# Side-chain swaps in a nanobody directed at a DUF488 family protein

The target was a bacterial DUF488 family protein: MNIQIKRIYTAPSPSDGTRILVDRLWPRGLKKEDAKIDFWAKDVTPSNELRKWYHEDMEHRWDEFQRRYQNELNEHHEQLEQLRGMMEDKKVTLLTAAKNELRNHVIILKQLLEK

The starting binder was a nanobody (VHH) of 120 residues: QVQLQESGGGLVQPGGSLRLSCAASGFTFSSHLMYWVRQAPEKGLEWVSTILPDASNTYYKDSVKGRFTVSRDNAKNTLYLQMNSLKPEDAAQYYCATYVYVDGGYERYRGQGTQVTVSS

Residues are numbered sequentially along each chain, not by an antibody scheme. All structures and outcomes were computed, and none was checked by experiment.

The site had two adjoining parts. A helical stretch of the target, from Glu78 to Glu88, and the nearby Lys90 lay mainly against the nanobody's framework and CDR2. Target residues Lys32, Phe39, Trp40, Lys42 and Asp43 offered a mixture of rings and charges, chiefly to CDR3. Each variant was made from, and compared with, the best design up to that point, called the parent sequence.

## Thr50→His, Tyr99→Thr and Tyr106→Trp

The variant combining Thr50→His, Tyr99→Thr and Tyr106→Trp scored far below the parent sequence. In CDR2, Thr50 had hydrogen-bonded to target Gln82. In CDR3, Tyr99 had engaged target Phe39, Asp43 and Gln79, while Tyr106 lay against target Trp40. The variant could not be placed reliably, and no single swap could be blamed.

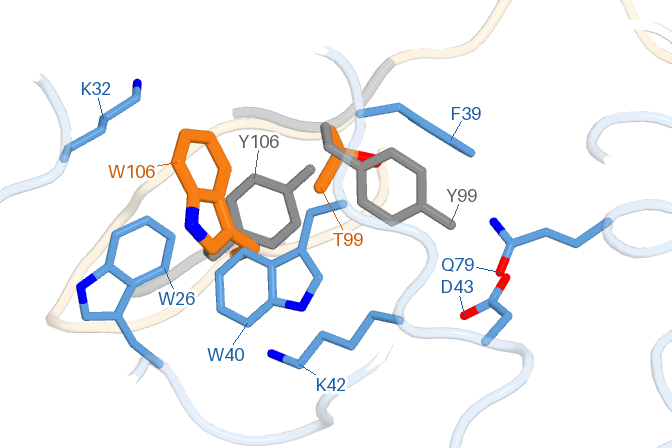
Tyr99→Thr and Tyr106→Trp are overlaid on the parent pose near Phe39, Trp40 and Asp43, with old side chains gray, new ones orange and target residues blue. Dashes in these pictures mark polar contacts in a single prediction; the text counts only contacts that most of the models share.

## Tyr59→Asp

With Tyr59→Asp, computed binding went down sharply. This CDR2 ring had rested on Gly85 and Met86 of the target helix, and no dependable pose emerged without it. A helical glycine leaves a flat patch that a ring can cover, and aspartate was probably too short and polar to do the same.

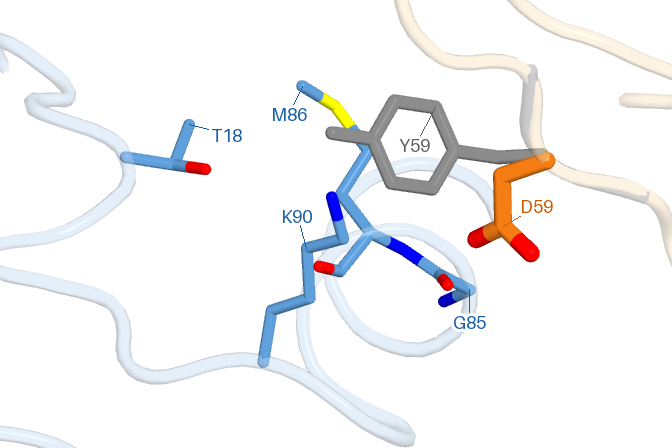
Tyr59→Asp is overlaid on the parent pose beside target Gly85 and Met86.

## Tyr101→Ala, Gly104→Asp and Arg108→Asp

Together, Tyr101→Ala, Gly104→Asp and Arg108→Asp made a much poorer predicted binder. Within CDR3, Tyr101 had leaned on target Lys32 and Trp40, Arg108 had formed salt bridges with target Asp43 and Glu78, and Gly104 had no regular partner. Losing a ring or reversing a charge could each have mattered, but the new pose was too uncertain to interpret.

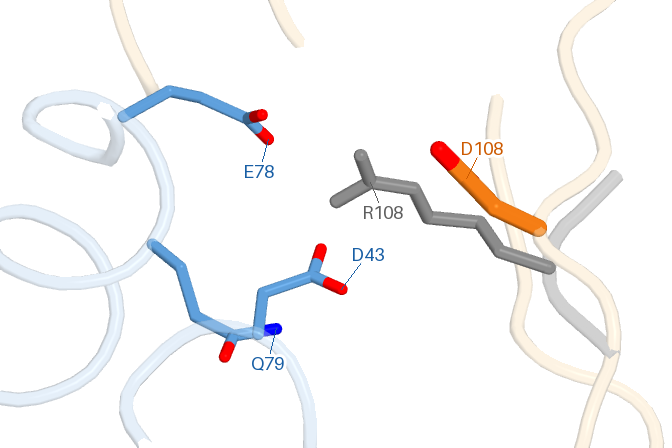
Arg108→Asp is shown with target Asp43, Glu78 and Gln79.

## Leu33→Ile

The Leu33→Ile variant ranked far lower than the parent sequence. Leu33, in CDR1, had sat against target Phe39, whereas its isomer yielded no trustworthy complex. Isoleucine is similarly hydrophobic but branches closer to the backbone, so the result suggested that shape mattered here, either for meeting the ring or for supporting the nanobody's own structure.

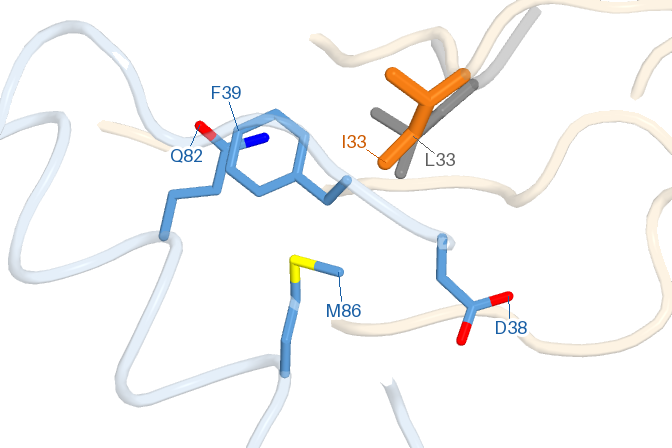
Leu33→Ile appears among target Asp38, Phe39, Gln82 and Met86.

## Tyr101→Arg

Tyr101→Arg left the nanobody much less likely to bind, by the model. The tyrosine had contacted target Lys32 and Trp40, and the arginine variant had no well-defined placement. Trading a ring for a positive charge near a lysine may have been more than this particular parent sequence could absorb.

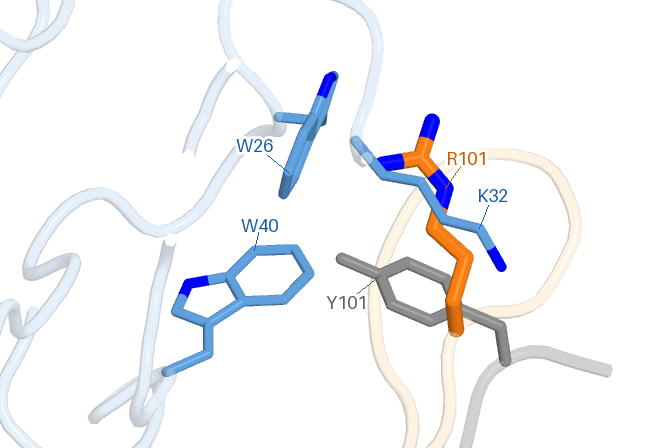
Tyr101→Arg is shown near target Trp26, Lys32 and Trp40.

## Arg108→Tyr

Computed binding fell steeply with Arg108→Tyr. The arginine had paired with target Asp43 and Glu78, linking the two parts of the site. A neutral tyrosine cannot form salt bridges, which plausibly explained the loss, although the model offered no firm pose to confirm it.

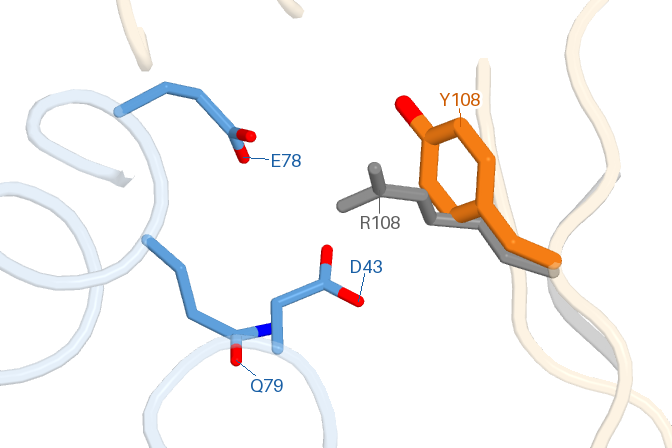
Arg108→Tyr is superimposed on the parent pose by target Asp43 and Glu78.

## Tyr106→Gln

Tyr106→Gln scored above the parent sequence and was carried forward. The tyrosine had lain on target Trp40, with a backbone hydrogen bond to target Lys42. Glutamine fitted against both residues and hydrogen-bonded to the Trp40 backbone, suggesting that a slender amide suited the exposed edge of this loop.

Elsewhere, binder Tyr35 exchanged its contact with target Gln82 for a hydrogen bond to target Glu78, which in turn lost its contact with binder Leu45 and its salt bridge with binder Arg108.

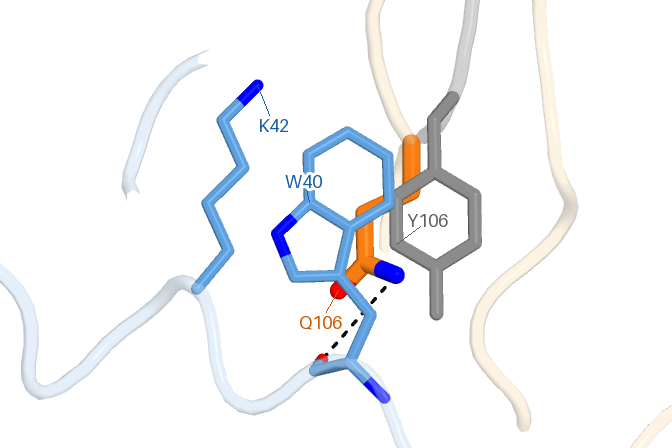
Tyr106→Gln is shown beside target Trp40 and Lys42.

## Gly104→Glu

Gly104→Glu left computed binding essentially unchanged and was not kept. The glycine had made no consistent contact, and glutamate only grazed target Trp40. This CDR3 position seemed peripheral enough to accept a charge without profiting from it.

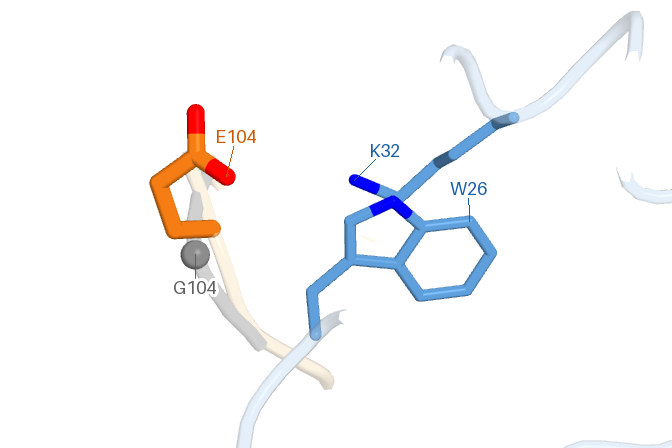
Gly104→Glu is drawn with target Trp26 and Lys32.

## Leu33→Val, Tyr59→Asn and Arg108→Val

A variant bearing Leu33→Val, Tyr59→Asn and Arg108→Val ranked far lower. In the parent sequence, Leu33 met target Phe39, Arg108 paired with target Asp43, and Tyr59 covered target Gly85 and Met86 while hydrogen-bonding to Thr18. All three side chains became smaller at once and no credible pose remained, so their separate costs were unknown.

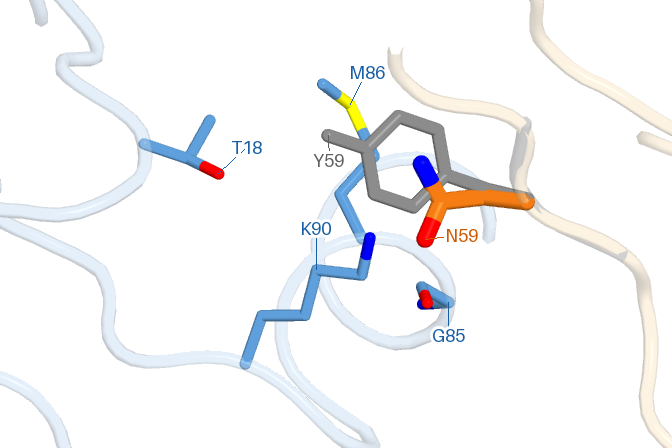
Tyr59→Asn is overlaid on the parent pose near target Thr18, Gly85 and Met86.

## Asn57→Gly, Tyr99→Phe and Gly105→Ser

The swaps Asn57→Gly, Tyr99→Phe and Gly105→Ser gave a poorer predicted binder. Glycine gave up the hydrogen bond and packing that Asn57 had made with target Lys90. Phe99 stayed on target Phe39 but lacked the hydroxyl for bonding to target Gln79, and position 105 remained marginal. Binder Tyr35 also lost its bond to target Glu78. The missing polar contacts were a likely cause, though none was tested separately.

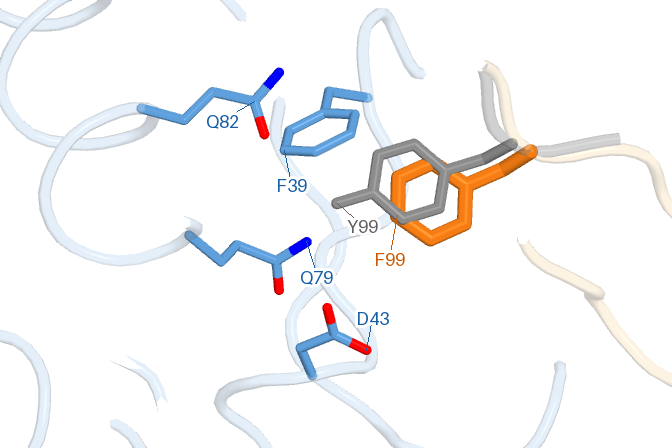
Tyr99→Phe is shown among target Phe39, Asp43 and Gln79.

## Pro53→Ala

Computed binding went up with Pro53→Ala, which joined Gln106 in the parent sequence. Neither residue at this CDR2 position made lasting contact with the target, so direct interactions did not explain the gain. Nearby, binder Thr58 acquired a backbone hydrogen bond to target Lys90, while binder Asn57 ceased to pack against that lysine. Removing the proline may have let the loop settle differently.

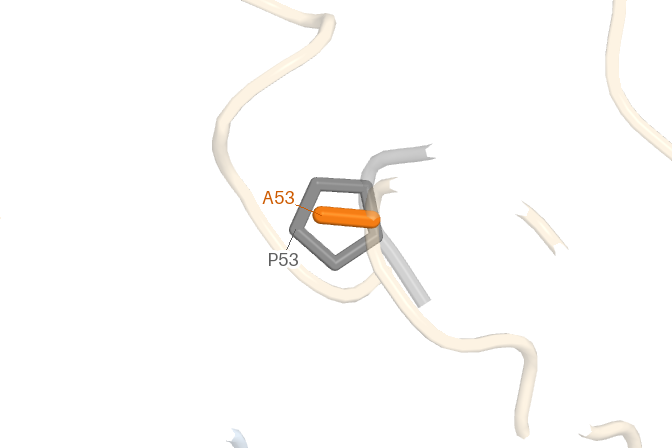
Pro53→Ala is shown with no target residue near enough to draw.

## Ser31→Trp, Gly105→Phe and Gln106→Met

With Ser31→Trp, Gly105→Phe and Gln106→Met, the design scored far below the parent sequence. Ser31 had brushed target Lys32, and Gly105 target Trp40 and Lys42, but neither new ring found a stable partner. Met106 still touched target Trp40 without the amide's bond to its backbone. Hydrogen bonds from binder Tyr35, Trp47 and Thr58 vanished too, suggesting a disturbance across the interface.

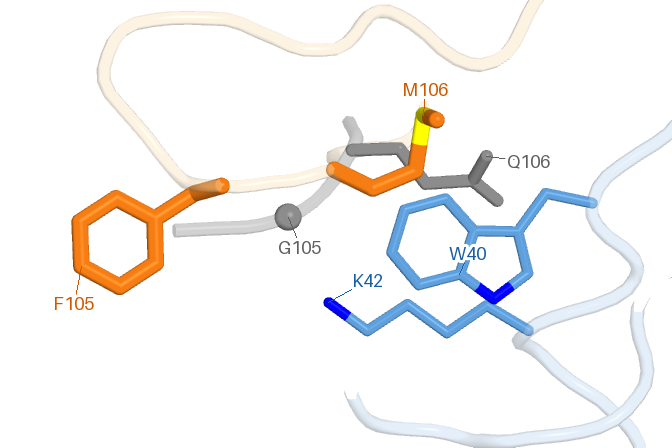
Gln106→Met and Gly105→Phe appear beside target Trp40 and Lys42.

## Tyr35→Gln

The Tyr35→Gln variant ranked about level with the parent sequence, which was retained. The CDR1 tyrosine had hydrogen-bonded to target Glu78 and pressed against Gln82. Glutamine instead bonded to target Gln82, as did binder Trp47, and binder Arg108 regained its salt bridge with target Glu78. One polar network apparently compensated for the other.

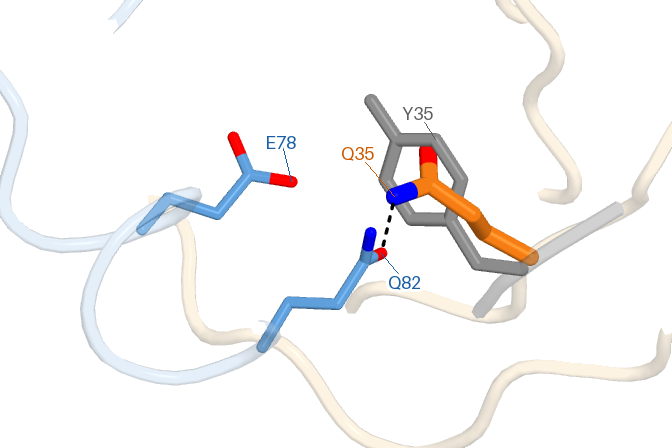
Tyr35→Gln is shown with target Glu78 and Gln82.

## Tyr101→Arg alongside Ala53 and Gln106

Repeated in the newer parent sequence, Tyr101→Arg made little difference to computed binding and was not adopted. Arginine lost the contact with target Trp40 but lay along target Lys32, despite their like charges. The same swap had been very costly before Ala53 and Gln106 were present, so one or both may have made the interface less dependent on this ring.

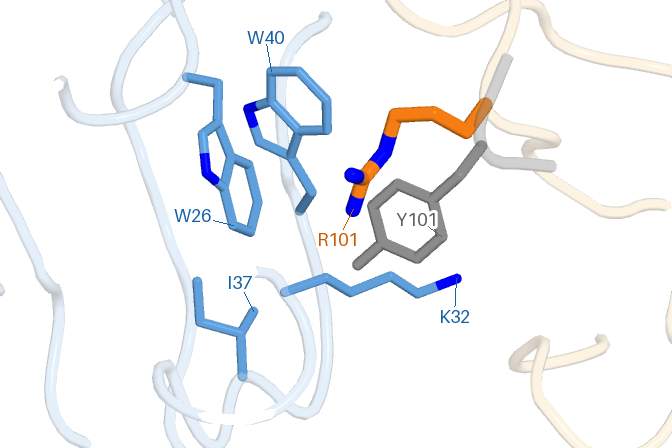
Tyr101→Arg is drawn among target Trp26, Lys32, Ile37 and Trp40.

## Tyr99→Val, Tyr101→Phe and Gly105→Arg

The combination of Tyr99→Val, Tyr101→Phe and Gly105→Arg was far less likely to bind, by the model. Val99 scarcely reached target Phe39 and lost the hydrogen bonds to Asp43 and Gln79. Phe101 kept the old ring's contacts and added target Trp26, while Arg105 found no consistent partner. The bond from binder Tyr35 to target Glu78 also disappeared. The contacts pointed toward position 99, but this variant did not isolate it.

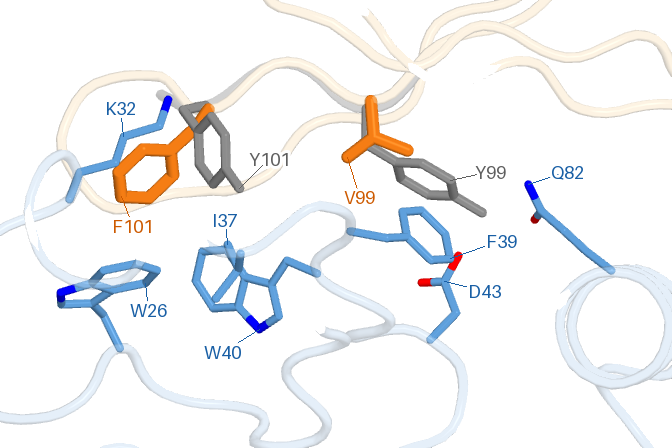
Tyr101→Phe and Tyr99→Val are shown with target Trp26, Phe39, Trp40 and Asp43.

## Thr58→Asp, Tyr59→Gln and Gln106→Phe

Computed binding dropped heavily after Thr58→Asp, Tyr59→Gln and Gln106→Phe. The two CDR2 residues had between them engaged target Thr18, Met86 and Lys90, and Gln106 had bonded to the backbone of target Trp40. With both regions altered, the model could not settle on a complex, leaving the cause unresolved.

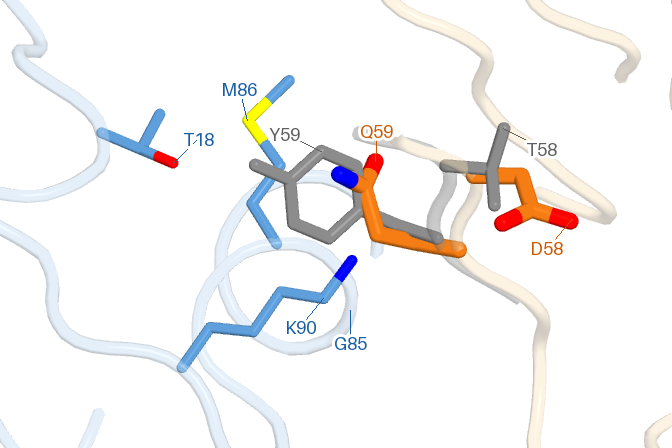
Tyr59→Gln and Thr58→Asp appear near target Thr18, Met86 and Lys90.

## Tyr99→Lys

On its own, Tyr99→Lys produced a much poorer predicted binder. The tyrosine's contacts with target Phe39, Asp43 and Gln79 gave way to a hydrogen bond with the backbone of target Arg84, implying a shifted pose. Binder Tyr35, Asn57 and Gln106 lost contacts as well. A flexible cation apparently could not replace a rigid ring tipped with a hydroxyl, even near an acidic residue.

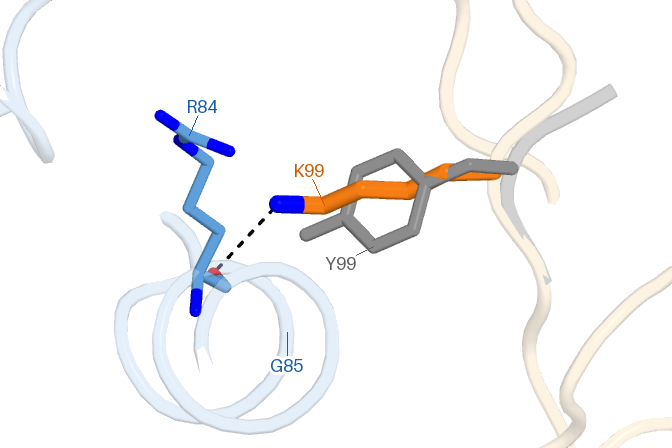
Tyr99→Lys is shown by target Arg84 and Gly85, with the parent binder superimposed on the new pose.

## Tyr59→Ile, Gly105→Phe and Gln106→Pro

The variant with Tyr59→Ile, Gly105→Phe and Gln106→Pro ranked far lower. Isoleucine lacked the hydroxyl for bonding to target Thr18, and proline lacked the amide for the target Trp40 backbone. Replacing the lightly contacting Gly105 beside a new proline might also have reshaped CDR3. Without a reliable pose, these explanations could not be separated.

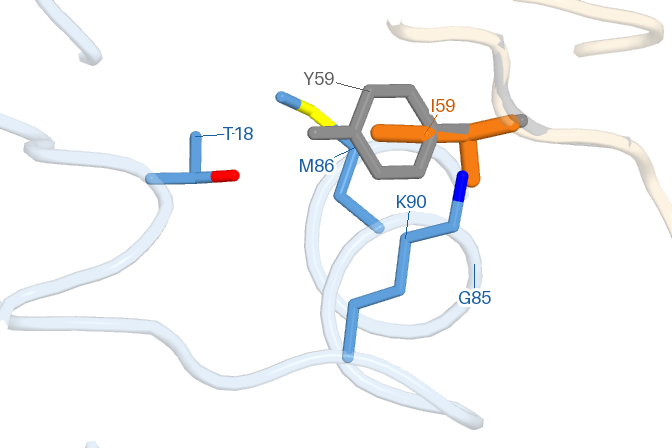
Tyr59→Ile is overlaid on the parent pose beside target Thr18, Met86 and Lys90.

## Tyr35→Phe, Thr58→Ser and Val102→Thr

Tyr35→Phe, Thr58→Ser and Val102→Thr together made a better predicted binder, and all three were kept. Phe35 stayed against target Gln82 but gave up the bond to Glu78, and Ser58 lost the backbone bond to target Lys90. Thr102 formed a backbone hydrogen bond with target Lys32, where valine had had no regular contact.

Binder Arg108 recovered its salt bridge with target Glu78, and binder Tyr99 gained packing against target Asp43 while losing its bond to Gln79. The gains evidently outweighed the losses, but the credit belonged to the set.

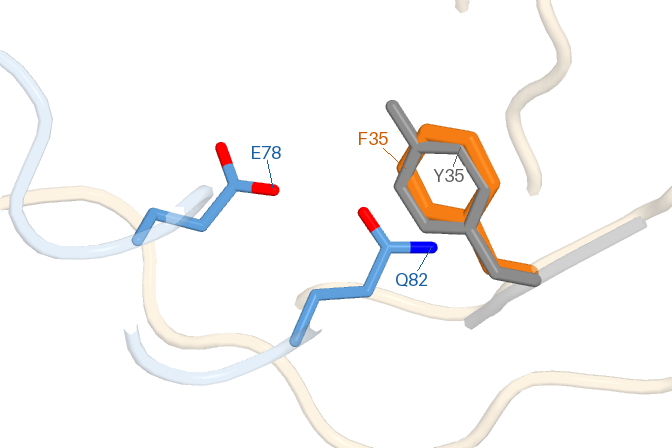
Tyr35→Phe is shown beside target Glu78 and Gln82.

## The resulting design and what the site favored

The best design carried Tyr35→Phe, Pro53→Ala, Thr58→Ser, Val102→Thr and Tyr106→Gln. It ranked far higher than the start, and its interface was predicted with confidence.

Its sequence was: QVQLQESGGGLVQPGGSLRLSCAASGFTFSSHLMFWVRQAPEKGLEWVSTILADASNSYYKDSVKGRFTVSRDNAKNTLYLQMNSLKPEDAAQYYCATYVYTDGGQERYRGQGTQVTVSS

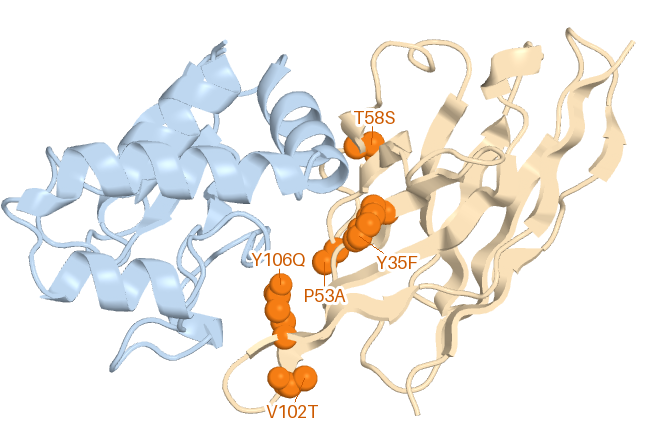
The whole final complex is shown with the target pale blue, the binder pale orange and side chains that differ from the start as orange spheres.

The predictions favored four binder residues for which even a single swap was very costly. These were leucine at 33 against target Phe39, tyrosine at 59 across target Gly85 and Met86, tyrosine at 99 reaching target Phe39 and Asp43, and arginine at 108 between target Asp43 and Glu78. At 106 they preferred glutamine, which bonded to the target backbone, over tyrosine. Binder Trp47, Thr50, Asn57, Lys61 and Lys65 added packing, hydrogen bonds and salt bridges along the helix and the loop beyond it, although none was varied alone.

There was more freedom elsewhere in the binder. Alanine was preferred to proline at 53, position 35 accommodated a ring or an amide, and 104 accepted glutamate. Tyrosine remained the safer choice at 101, where tolerance of arginine depended on the surrounding sequence.

The predictions disfavored isoleucine at 33, aspartate at 59, lysine at 99 and loss of the positive charge at 108. Bulky residues at 105 and hydrophobic replacements at 106 also fared badly, though they were tried only alongside other swaps. Overall, the model favored well-fitted rings and polar groups with specific partners over added bulk.